# Minibinder mutations at the interface with an endo-arabinase

The target is an endo-arabinase from the Bacteroidota/Chlorobiota group.

Target sequence: MKWTASFFLILIINMASYSQKIDEAAVIKKLLEKESATWRAADSKGHAECWYIQPYSRILISTADGVTLDIPPTAMINTNPSSMGNGGFSVNTNYKMSINGNSAWVSHDEESTAKDGKKTFSYEIRLLEKIKGQWKLVGQSIHLYNPK

Starting minibinder sequence: DEEATARRVILRLLQEVAKEYGKQTPEEFIKRARKIGGKIAEKLVRKLIKVAAKHDPDISEKSKLSPKIVDLLFAVFLNIFNLR

Here is the predicted structure of the unmutated complex.
């Protein structure tokens, strides 16, 4: 009886310790991939869940031909399926992260391939905050470019 | 190239509409797009409005461009031009 109770306690402690190991960088990467995938899949609800719009939220896009867009950040949560879902996929590379408590900023490259095969390339900055234990996007800067 | 020019015109006009929520109608937005960017810009704006209106019964050519409608127009614009 005593040794069986000790065995279960050790097993429970090991399972709890194992489940508490969360790689914040991996969690953030999964959020960013979900946000991109839901945008392309016309999953407006799933896309909106990736965002937590704040008074300081900004979404800025610089096009390769030198135009800068200042996007209303509420456009990330006020969508419908017909306004989304161009299909295709993206690949994010060259991640760099600064994670400090409940705040993070991430840079990465993105190569996006549209449904028709057209490719676009960007350098991206993603701004995140952990809200009630969940990472959310609060800002984004997209810098489109034409590769050589 | 003509598409890129029309995209720039439409984007500038969208940002102006966003500064003055409730002051313009889709009909006025279409007319301004045609005047500045020609038939190509007009066709693109009509497409933006048509897609946004599919799931929002409040959008008509004579309704005001509310913040929700403007958000939908930006989402359609971003999608069409693969900007996100």
């Amino acid at each position: 009886m005593k040794w069986t109770a000790s065995f279960f306690l050790i097993l429970i402690i090991n399972m709890a310790s194992y489940s508490q190991k969360i790689d914040e960088a991996a969690v953030i990467k999964k959020l960013l991939e979900k946000e991109s995938a839901t945008w392309r899949a016309a999953d407006s609800k799933g896309h909106a869940e990736c965002w937590y719009i704040q008074p300081y939220s900004r979404i800025l896009i610089s096009t390769a031909d030198g135009v800068t867009l200042d996007i209303p950040p509420t456009a990330m949560i006020n969508t419908n399926p017909s306004s989304m879902g161009n299909g295709g996929f993206s690949v994010n590379t060259n991640y760099k992260m600064s994670i400090n408590g409940n705040s993070a900023w991430v840079s990465h490259d993105e190569e996006s391939t549209a449904k028709d095969g057209k490719k676009t390339f960007s350098y991206e900055i993603r701004l995140l905050e952990k809200i009630k234990g969940q990472w959310k996007l609060v800002g984004q800067s997209i810098h489109l470019y034409n590769p050589k | 190239d003509e598409e890129a020019t029309a995209r720039r015109v439409i984007l500038r006009l969208l940002q102006e509409v966003a500064k003055e929520y409730g002051k313009q109608t889709p009909e006025e937005f279409i007319k301004r797009a045609r005047k500045i960017g020609g038939k190509i810009a007009e066709k693109l704006v009509r497409k933006l409005i048509k897609v946004a209106a599919k799931h929002d019964p409040d959008i008509s050519e004579k309704s005001k461009l509310s913040p929700k409608i403007v958000d939908l127009l930006f989402a359609v614009f971003l999608n069409i031009f693969n900007l996100r």

All structures and effects on binding described here are computed, and none has been tested by experiment.

## 1. Asp71Glu

Asp71Glu, in helix 4 of the binder, is strongly disfavored by the calculation. In the starting design, which serves as the template, Asp71 hydrogen-bonds to target Thr74 and Asn78 and also rests against target Ala75. The variant yields no reliable model of the complex. Glutamate keeps the charge, so its extra length may be hard to accommodate in this particular template.

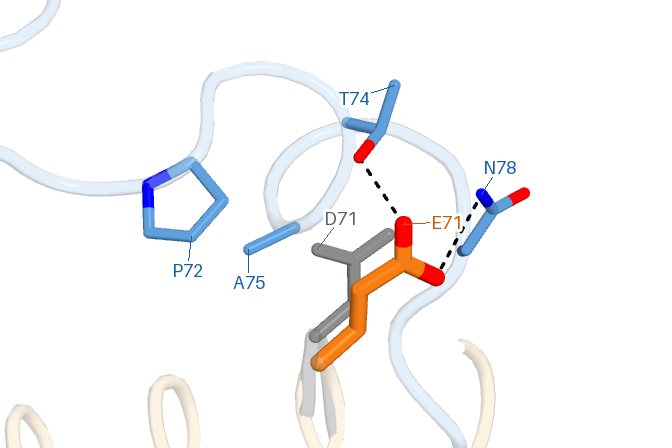
Asp71Glu beside target Pro72, Thr74, Ala75 and Asn78, with the old side chain in gray, the new one in orange and target residues in blue. In every panel, a dashed line is a polar contact in that particular model; the text follows the consensus of the predictions, so the two can differ.

## 2. Phe77Arg

Phe77Arg, also in helix 4, is predicted to impair binding severely. The original ring lies against target Leu69, whereas the arginine variant cannot be placed on the target with confidence. A charged group is probably a poor partner for this hydrophobic surface.

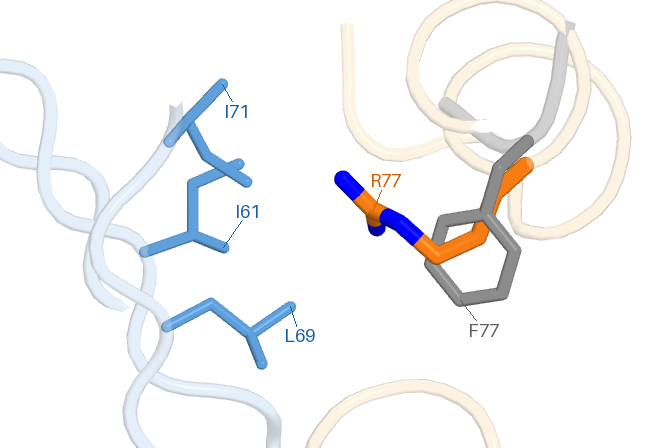
Phe77Arg near target Ile61, Leu69 and Ile71.

## 3. Ala75Pro

The calculation strongly disfavors Ala75Pro in helix 4. The alanine only grazes target Trp39, Ala75, Thr79 and Ser83. Proline makes firmer contact with target Ala75 and Thr79, but binder Leu72 loses its hold on that threonine. Because proline lacks the amide hydrogen that a helix needs, backbone strain may outweigh the closer fit.

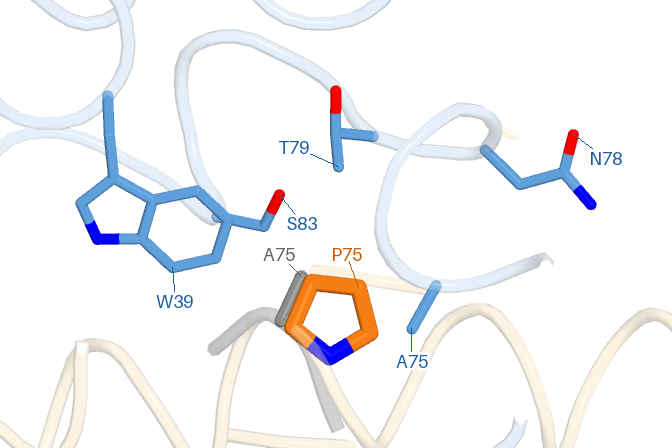
Ala75Pro with target Trp39, Ala75, Asn78, Thr79 and Ser83.

## 4. Asp71Ile

For Asp71Ile, a large loss of binding is predicted. No dependable binding mode emerges, and an isoleucine side chain cannot reproduce the hydrogen bonds from helix 4 to target Thr74 and Asn78. This suggests that the site needs a polar group.

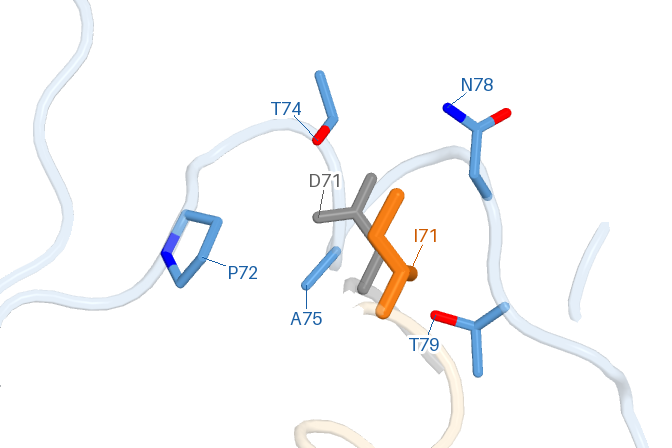
Asp71Ile next to target Pro72, Thr74, Ala75, Asn78 and Thr79.

## 5. Leu78Gly

Leu78Gly in helix 4 is heavily disfavored by the calculation. The leucine sits against target Trp39 and Ile71, and without it the binder's position becomes uncertain. Glycine removes hydrophobic surface and tends to loosen helices, and either effect could be responsible.

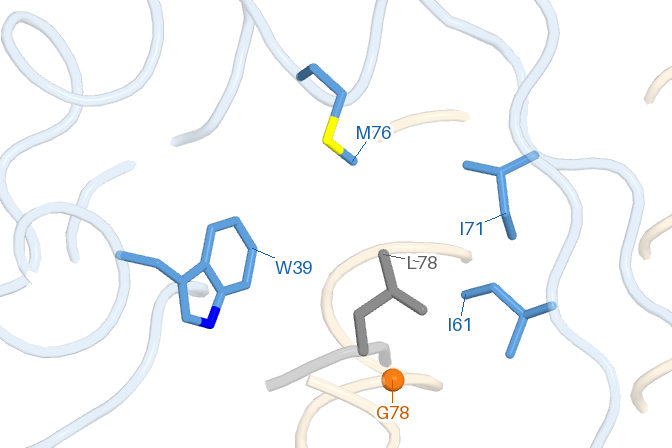
Leu78Gly among target Trp39, Ile61, Ile71 and Met76.

## 6. Arg8Glu, Gln15Leu, Asp71Ser and Ala75Ile

Combining Arg8Glu and Gln15Leu in helix 1 with Asp71Ser and Ala75Ile in helix 4 is predicted to impair binding greatly. In the template, Arg8 forms a salt bridge with target Asp65, and Gln15 hydrogen-bonds to the backbone of target Asp70. The mutations reverse the first residue's charge, remove the second's polar group, shorten binder residue 71 and add branched bulk at 75. No trustworthy complex results, and the individual effects cannot be separated.

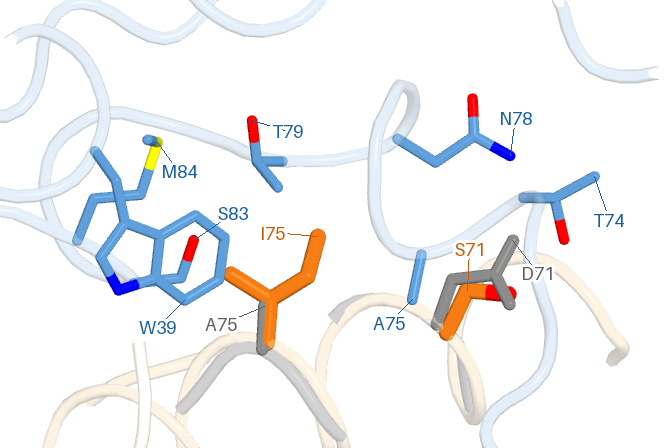
Asp71Ser and Ala75Ile, with the variant superposed on the template's pose, near target Trp39, Thr74, Ala75, Asn78, Thr79, Ser83 and Met84.

## 7. Gln15Asn, Asp71Glu, Phe74Tyr and Asn82Gly

The variant carrying Gln15Asn, Asp71Glu, Phe74Tyr and Asn82Gly is strongly disfavored. In the template, Phe74 of helix 4 covers target Ile71 and Pro72, and Asn82 in the terminal loop hydrogen-bonds to target Asn86, a bond that glycine has no side chain to make. The variant's pose is unresolved. Asp71Glu alone has a similar outcome on this template, so little can be inferred about the other mutations.

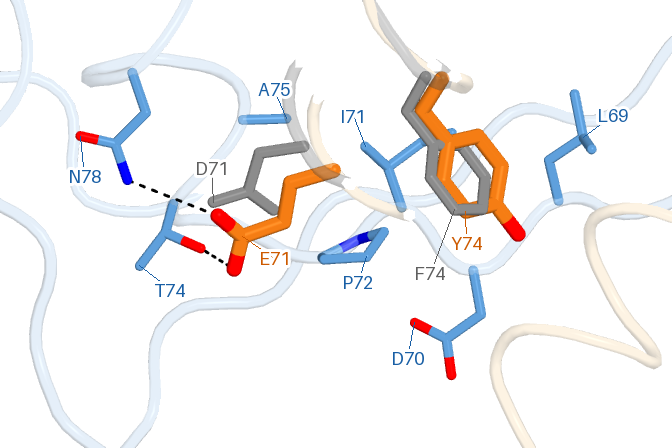
Asp71Glu and Phe74Tyr with target Leu69, Asp70, Ile71, Pro72, Thr74, Ala75 and Asn78.

## 8. His55Ile, Ala75Leu, Val76Glu and Asn82Gly

Together, His55Ile, Ala75Leu, Val76Glu and Asn82Gly are predicted to impair binding sharply. All of the original residues lie near one target loop: His55 of helix 3 meets target Asn80 and Ser82, Ala75 and Val76 of helix 4 approach target Ser83, and Asn82 bonds to target Asn86. The variant has no credible docked structure. Altering so much of this surface may disrupt the fit, but no single mutation can be blamed.

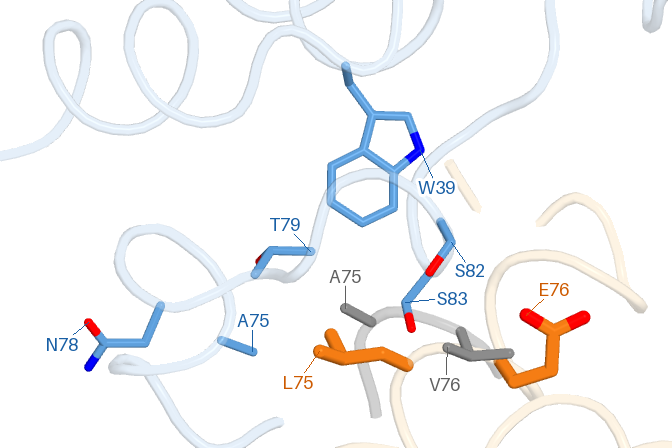
Ala75Leu and Val76Glu near target Trp39, Ala75, Asn78, Thr79, Ser82 and Ser83.

## 9. Ala18Trp

Ala18Trp in helix 1 is favored by the calculation. Alanine scarcely reaches target Pro72, whereas tryptophan spreads over target Asp70, Ile71 and Pro72. Aromatic rings stack well on proline, and the added coverage plausibly explains the gain. Binder Asn79 also picks up target Ser83, although binder Phe77 and Leu78 lose their hydrophobic contacts. This variant becomes the template.

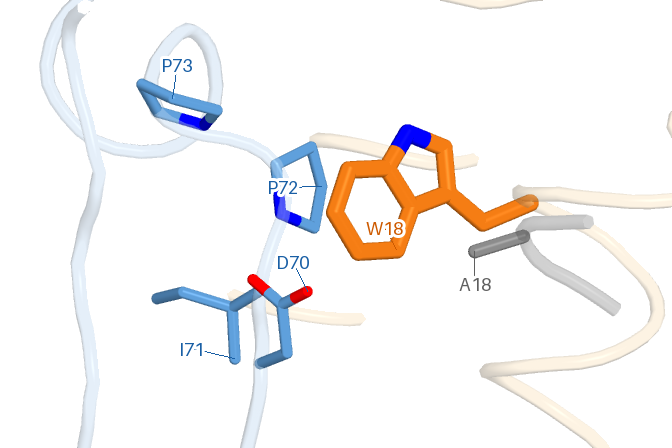
Ala18Trp beside target Asp70, Ile71, Pro72 and Pro73.

## 10. Leu11Ala

Leu11Ala, in helix 1, is predicted to improve binding. The smaller side chain still contacts target Leu69. Meanwhile, binder Phe77 regains target Leu69, binder Leu78 regains target Ile71, and binder Gln15 settles against target Asp70. Removing bulk appears to let the neighboring residues seat more closely. The mutation joins Ala18Trp in the template.

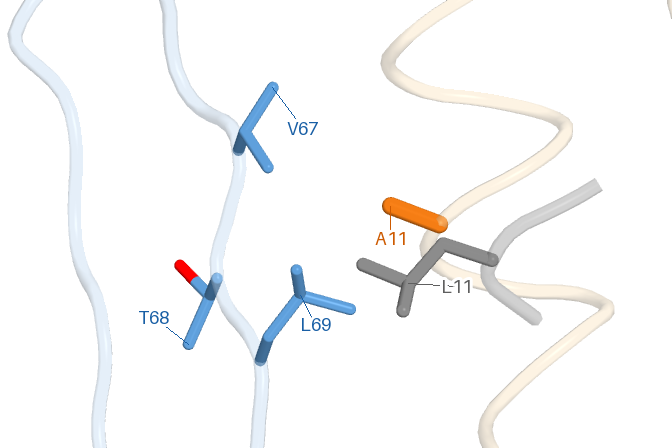
Leu11Ala facing target Val67, Thr68 and Leu69.

## 11. Asn79Lys

Asn79Lys in helix 4 leaves predicted binding essentially unchanged. Asparagine hydrogen-bonds to target Trp39 and the backbone of target Asn86. Lysine gives up Trp39, bonds to the backbone of target Ser82 and lies along target Met84 and Gly85, while its own backbone bonds to target Asn86. The exchange seems roughly even, and the template keeps Asn79.

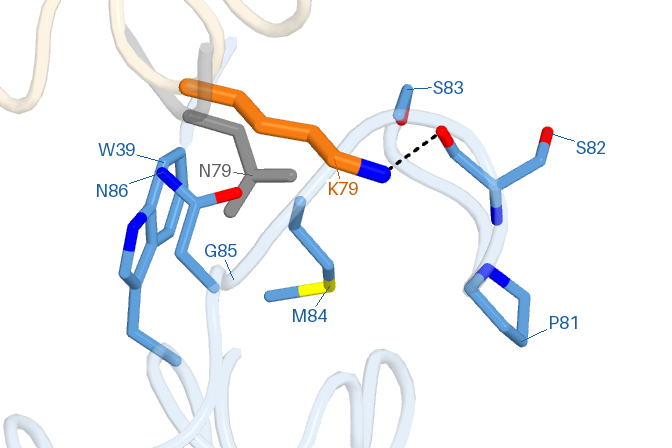
Asn79Lys with target Trp39 and the loop from Pro81 to Asn86.

## 12. Gln15Asn, Asp71Glu, Ala75Leu and Asn79Lys

The calculation favors the combination of Gln15Asn, Asp71Glu, Ala75Leu and Asn79Lys. In helix 1, Asn15 keeps the hydrogen bond to the backbone of target Asp70 and adds one to that of target Thr68. In helix 4, Glu71 preserves the bonds to target Thr74 and Asn78 and also reaches target Pro72. Leu75 presses against target Trp39 and Ala75, which alanine only brushed. Lys79 trades target Trp39 for hydrogen bonds to the backbone of target Met84 and Gly85, while remaining bonded to target Asn86. Binder Trp18 now contacts only target Pro72.

Each mutation has already appeared in a neutral or disfavored variant, so the benefit probably depends on their combination or on the revised template. Asp71Glu, strongly disfavored alone in the starting design, is accommodated here. None can be credited individually, and all four enter the template.

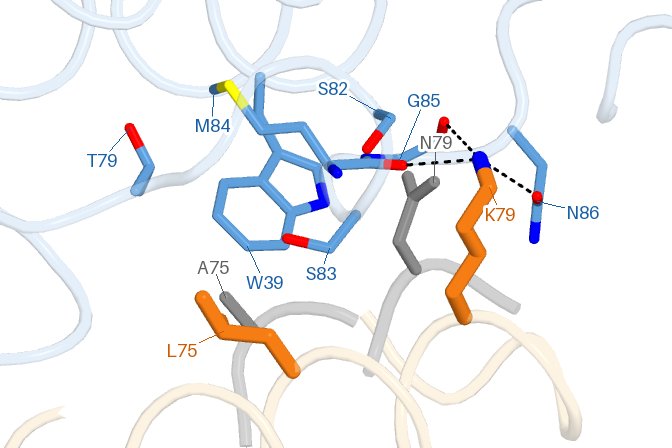
Asn79Lys and Ala75Leu with target Trp39, Thr79 and the loop from Ser82 to Asn86.

## 13. Leu72Arg

The calculation is largely indifferent to Leu72Arg in helix 4. Leucine now only skims target Ser83. Arginine hydrogen-bonds to the backbone of target Asn78 and leans on target Asn80, but binder His55 loses its contact with Asn80. The gain and loss may cancel, and Leu72 is retained.

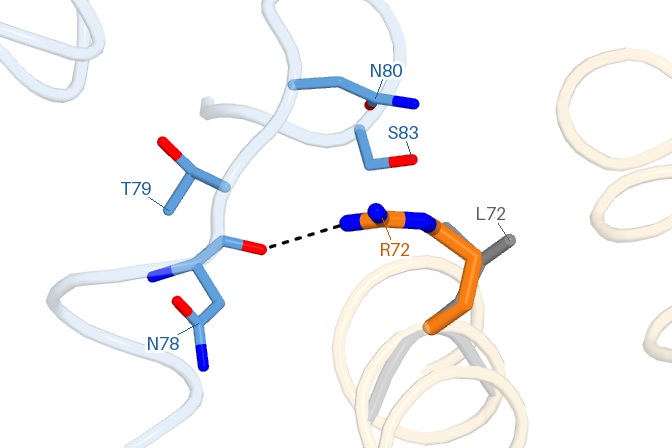
Leu72Arg near target Asn78, Thr79, Asn80 and Ser83.

## 14. Val70Ile

Val70Ile has no appreciable effect on predicted binding. Neither side chain at this helix 4 position makes a persistent contact with the target, which is consistent with a conservative change passing unnoticed. The template stays the same.

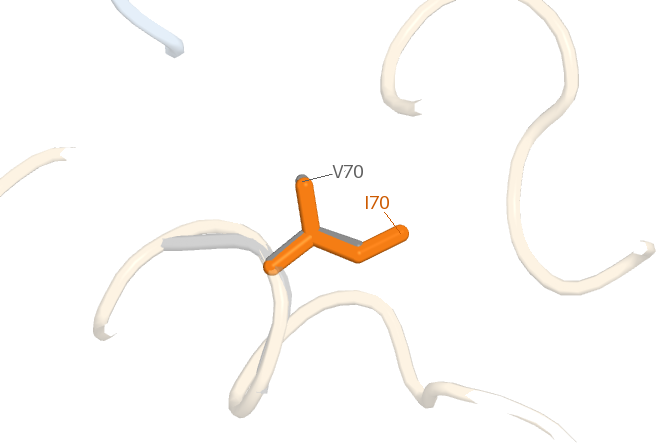
Val70Ile, with no target residue near enough to be drawn.

## 15. Arg84Leu

Arg84Leu, at the binder's C terminus, is predicted to impair binding. Arginine forms a salt bridge with target Glu35, hydrogen-bonds to target His47 and Gln140, and lies against target Met76 and Ile142. Leucine finds hydrophobic contacts with target Trp39, Ile61 and Ile142 but has no polar tip, and binder Asn82 loses its bond to target Asn86. Nonpolar contact apparently cannot replace this network, and Arg84 stays.

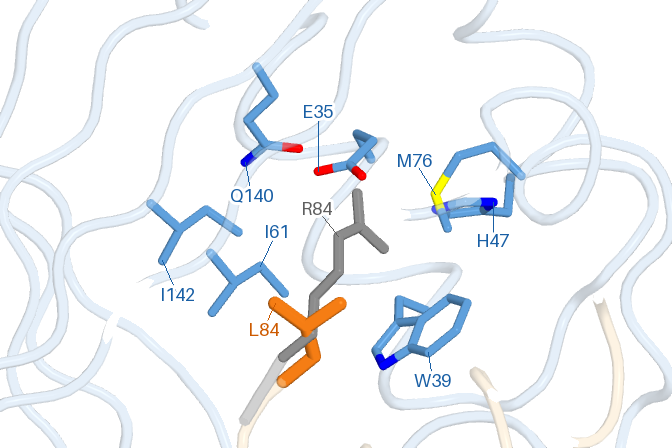
Arg84Leu among target Glu35, Trp39, His47, Ile61, Met76, Gln140 and Ile142.

## 16. Arg84Tyr

Arg84Tyr is strongly disfavored by the calculation. The ring contacts target Trp39 and Ile142, but its hydroxyl recovers none of arginine's polar interactions. In helix 4, Glu71 also loses its hydrogen bond to target Asn78. A rigid, bulky ring may disturb the fit in addition to removing the charge, which would explain a larger penalty than with leucine.

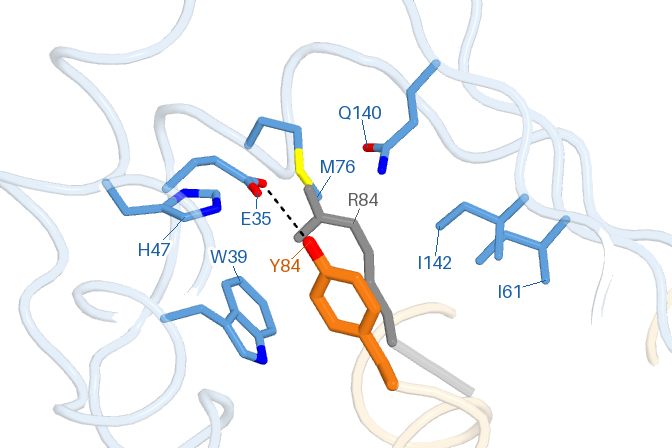
Arg84Tyr among target Glu35, Trp39, His47, Ile61, Met76, Gln140 and Ile142.

## 17. Arg7Glu, His55Met, Phe74Tyr and Lys79Ile

With Arg7Glu, His55Met, Phe74Tyr and Lys79Ile, predicted binding is greatly impaired. Charge reversal at position 7 of helix 1 removes its salt bridge to target Asp65, although binder Arg8 forms one instead. Met55 loses histidine's hydrogen bond to target Ser82, and Ile79 lies along target Ser83 to Asn86 without lysine's hydrogen bonds. Tyr74 gains a bond to the backbone of target Asp70. The polar losses may dominate, but their shares are unknown, and none of the mutations is kept.

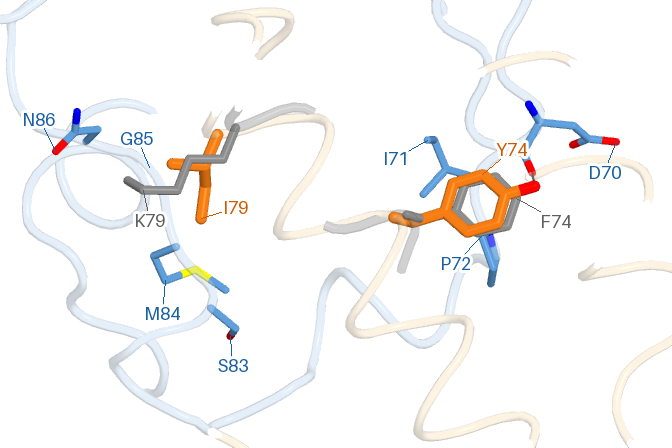
Lys79Ile and Phe74Tyr with target Asp70 to Pro72 and Ser83 to Asn86.

## 18. Arg7Lys

Arg7Lys in helix 1 is neither favored nor disfavored to any clear degree. Lysine maintains the salt bridge with target Asp65 and touches target Val67, which binder Phe77 relinquishes. Either positive side chain seems adequate here, and the template retains arginine.

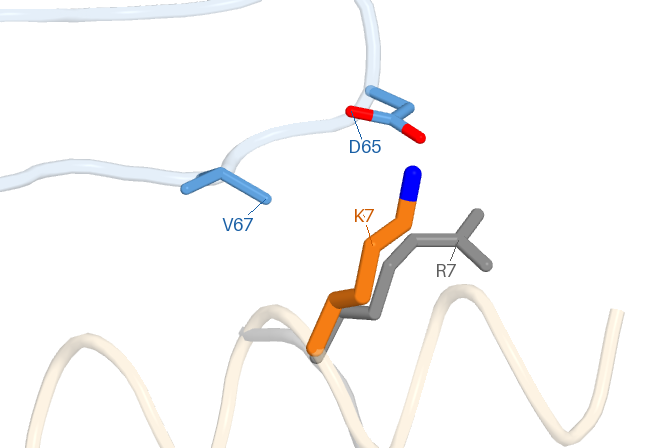
Arg7Lys beside target Asp65 and Val67.

## 19. Leu83Lys

Leu83Lys, in the terminal loop, is predicted to impair binding substantially. Leucine rests on target Leu144, whereas lysine forms a salt bridge with target Asp116. Contacts shift elsewhere too, with binder Leu78 moving from target Ile71 to Ile61 and Leu69. The new ion pair seems not to compensate for the lost hydrophobic contact and altered seating, and the mutation is not adopted.

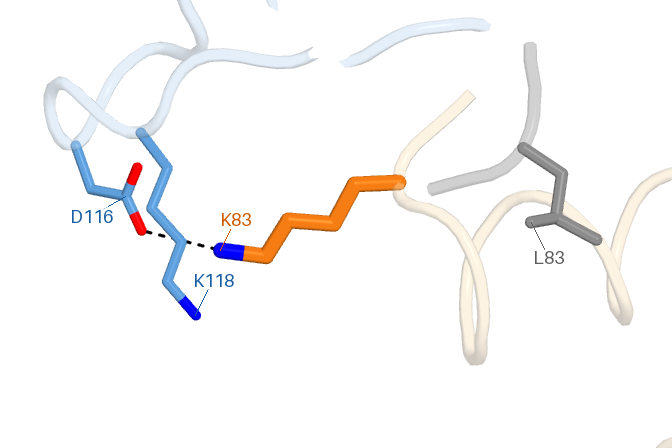
Leu83Lys near target Asp116 and Lys118, with the template superposed on the variant's pose.

## Final design and target preferences

The best design is variant 12, which carries Leu11Ala, Gln15Asn, Ala18Trp, Asp71Glu, Ala75Leu and Asn79Lys. It has a confidently modeled interface and is predicted to bind far better than the starting design.

Final sequence: DEEATARRVIARLLNEVWKEYGKQTPEEFIKRARKIGGKIAEKLVRKLIKVAAKHDPDISEKSKLSPKIVELLFLVFLKIFNLR

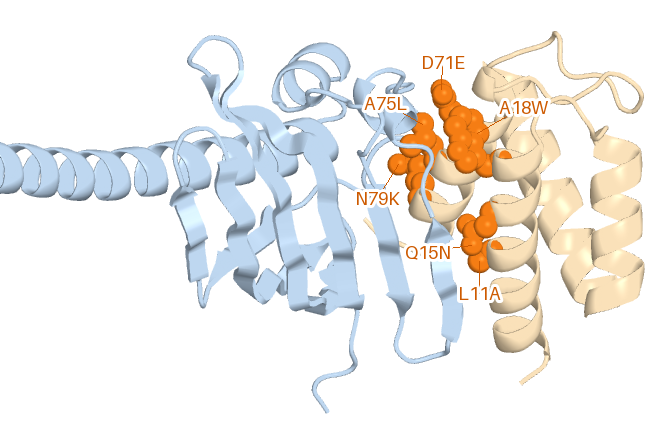
The final complex, with the target in pale blue, the binder in pale orange and side chains that differ from the start as orange spheres.

The predictions favor hydrophobic coverage of target Leu69, Ile71 and Pro72 by binder Phe74, Phe77, Leu78 and Trp18, with a small residue at binder position 11 that appears to leave them room. Leucines at binder positions 75 and 83 cover target Trp39 and Leu144, respectively.

Around these contacts, the calculations favor matched polar groups. Binder position 84 prefers arginine, which engages target Glu35, His47 and Gln140, and position 7 accepts arginine or lysine opposite target Asp65. An acidic side chain at binder position 71 serves target Thr74 and Asn78, with the suitable length depending on the surrounding sequence. Binder Asn15 bonds to the backbone of the target strand, while binder His55, Lys79 and Asn82 bond to the target loop spanning Ser82 to Asn86, although their separate contributions are not established.

The predictions argue against positive charge at binder positions 77 and 83, proline at 75 or glycine at 78 within helix 4, and hydrophobic replacements at 71 or 84. A new hydrogen bond or salt bridge does not by itself improve predicted binding, particularly when it displaces an existing contact.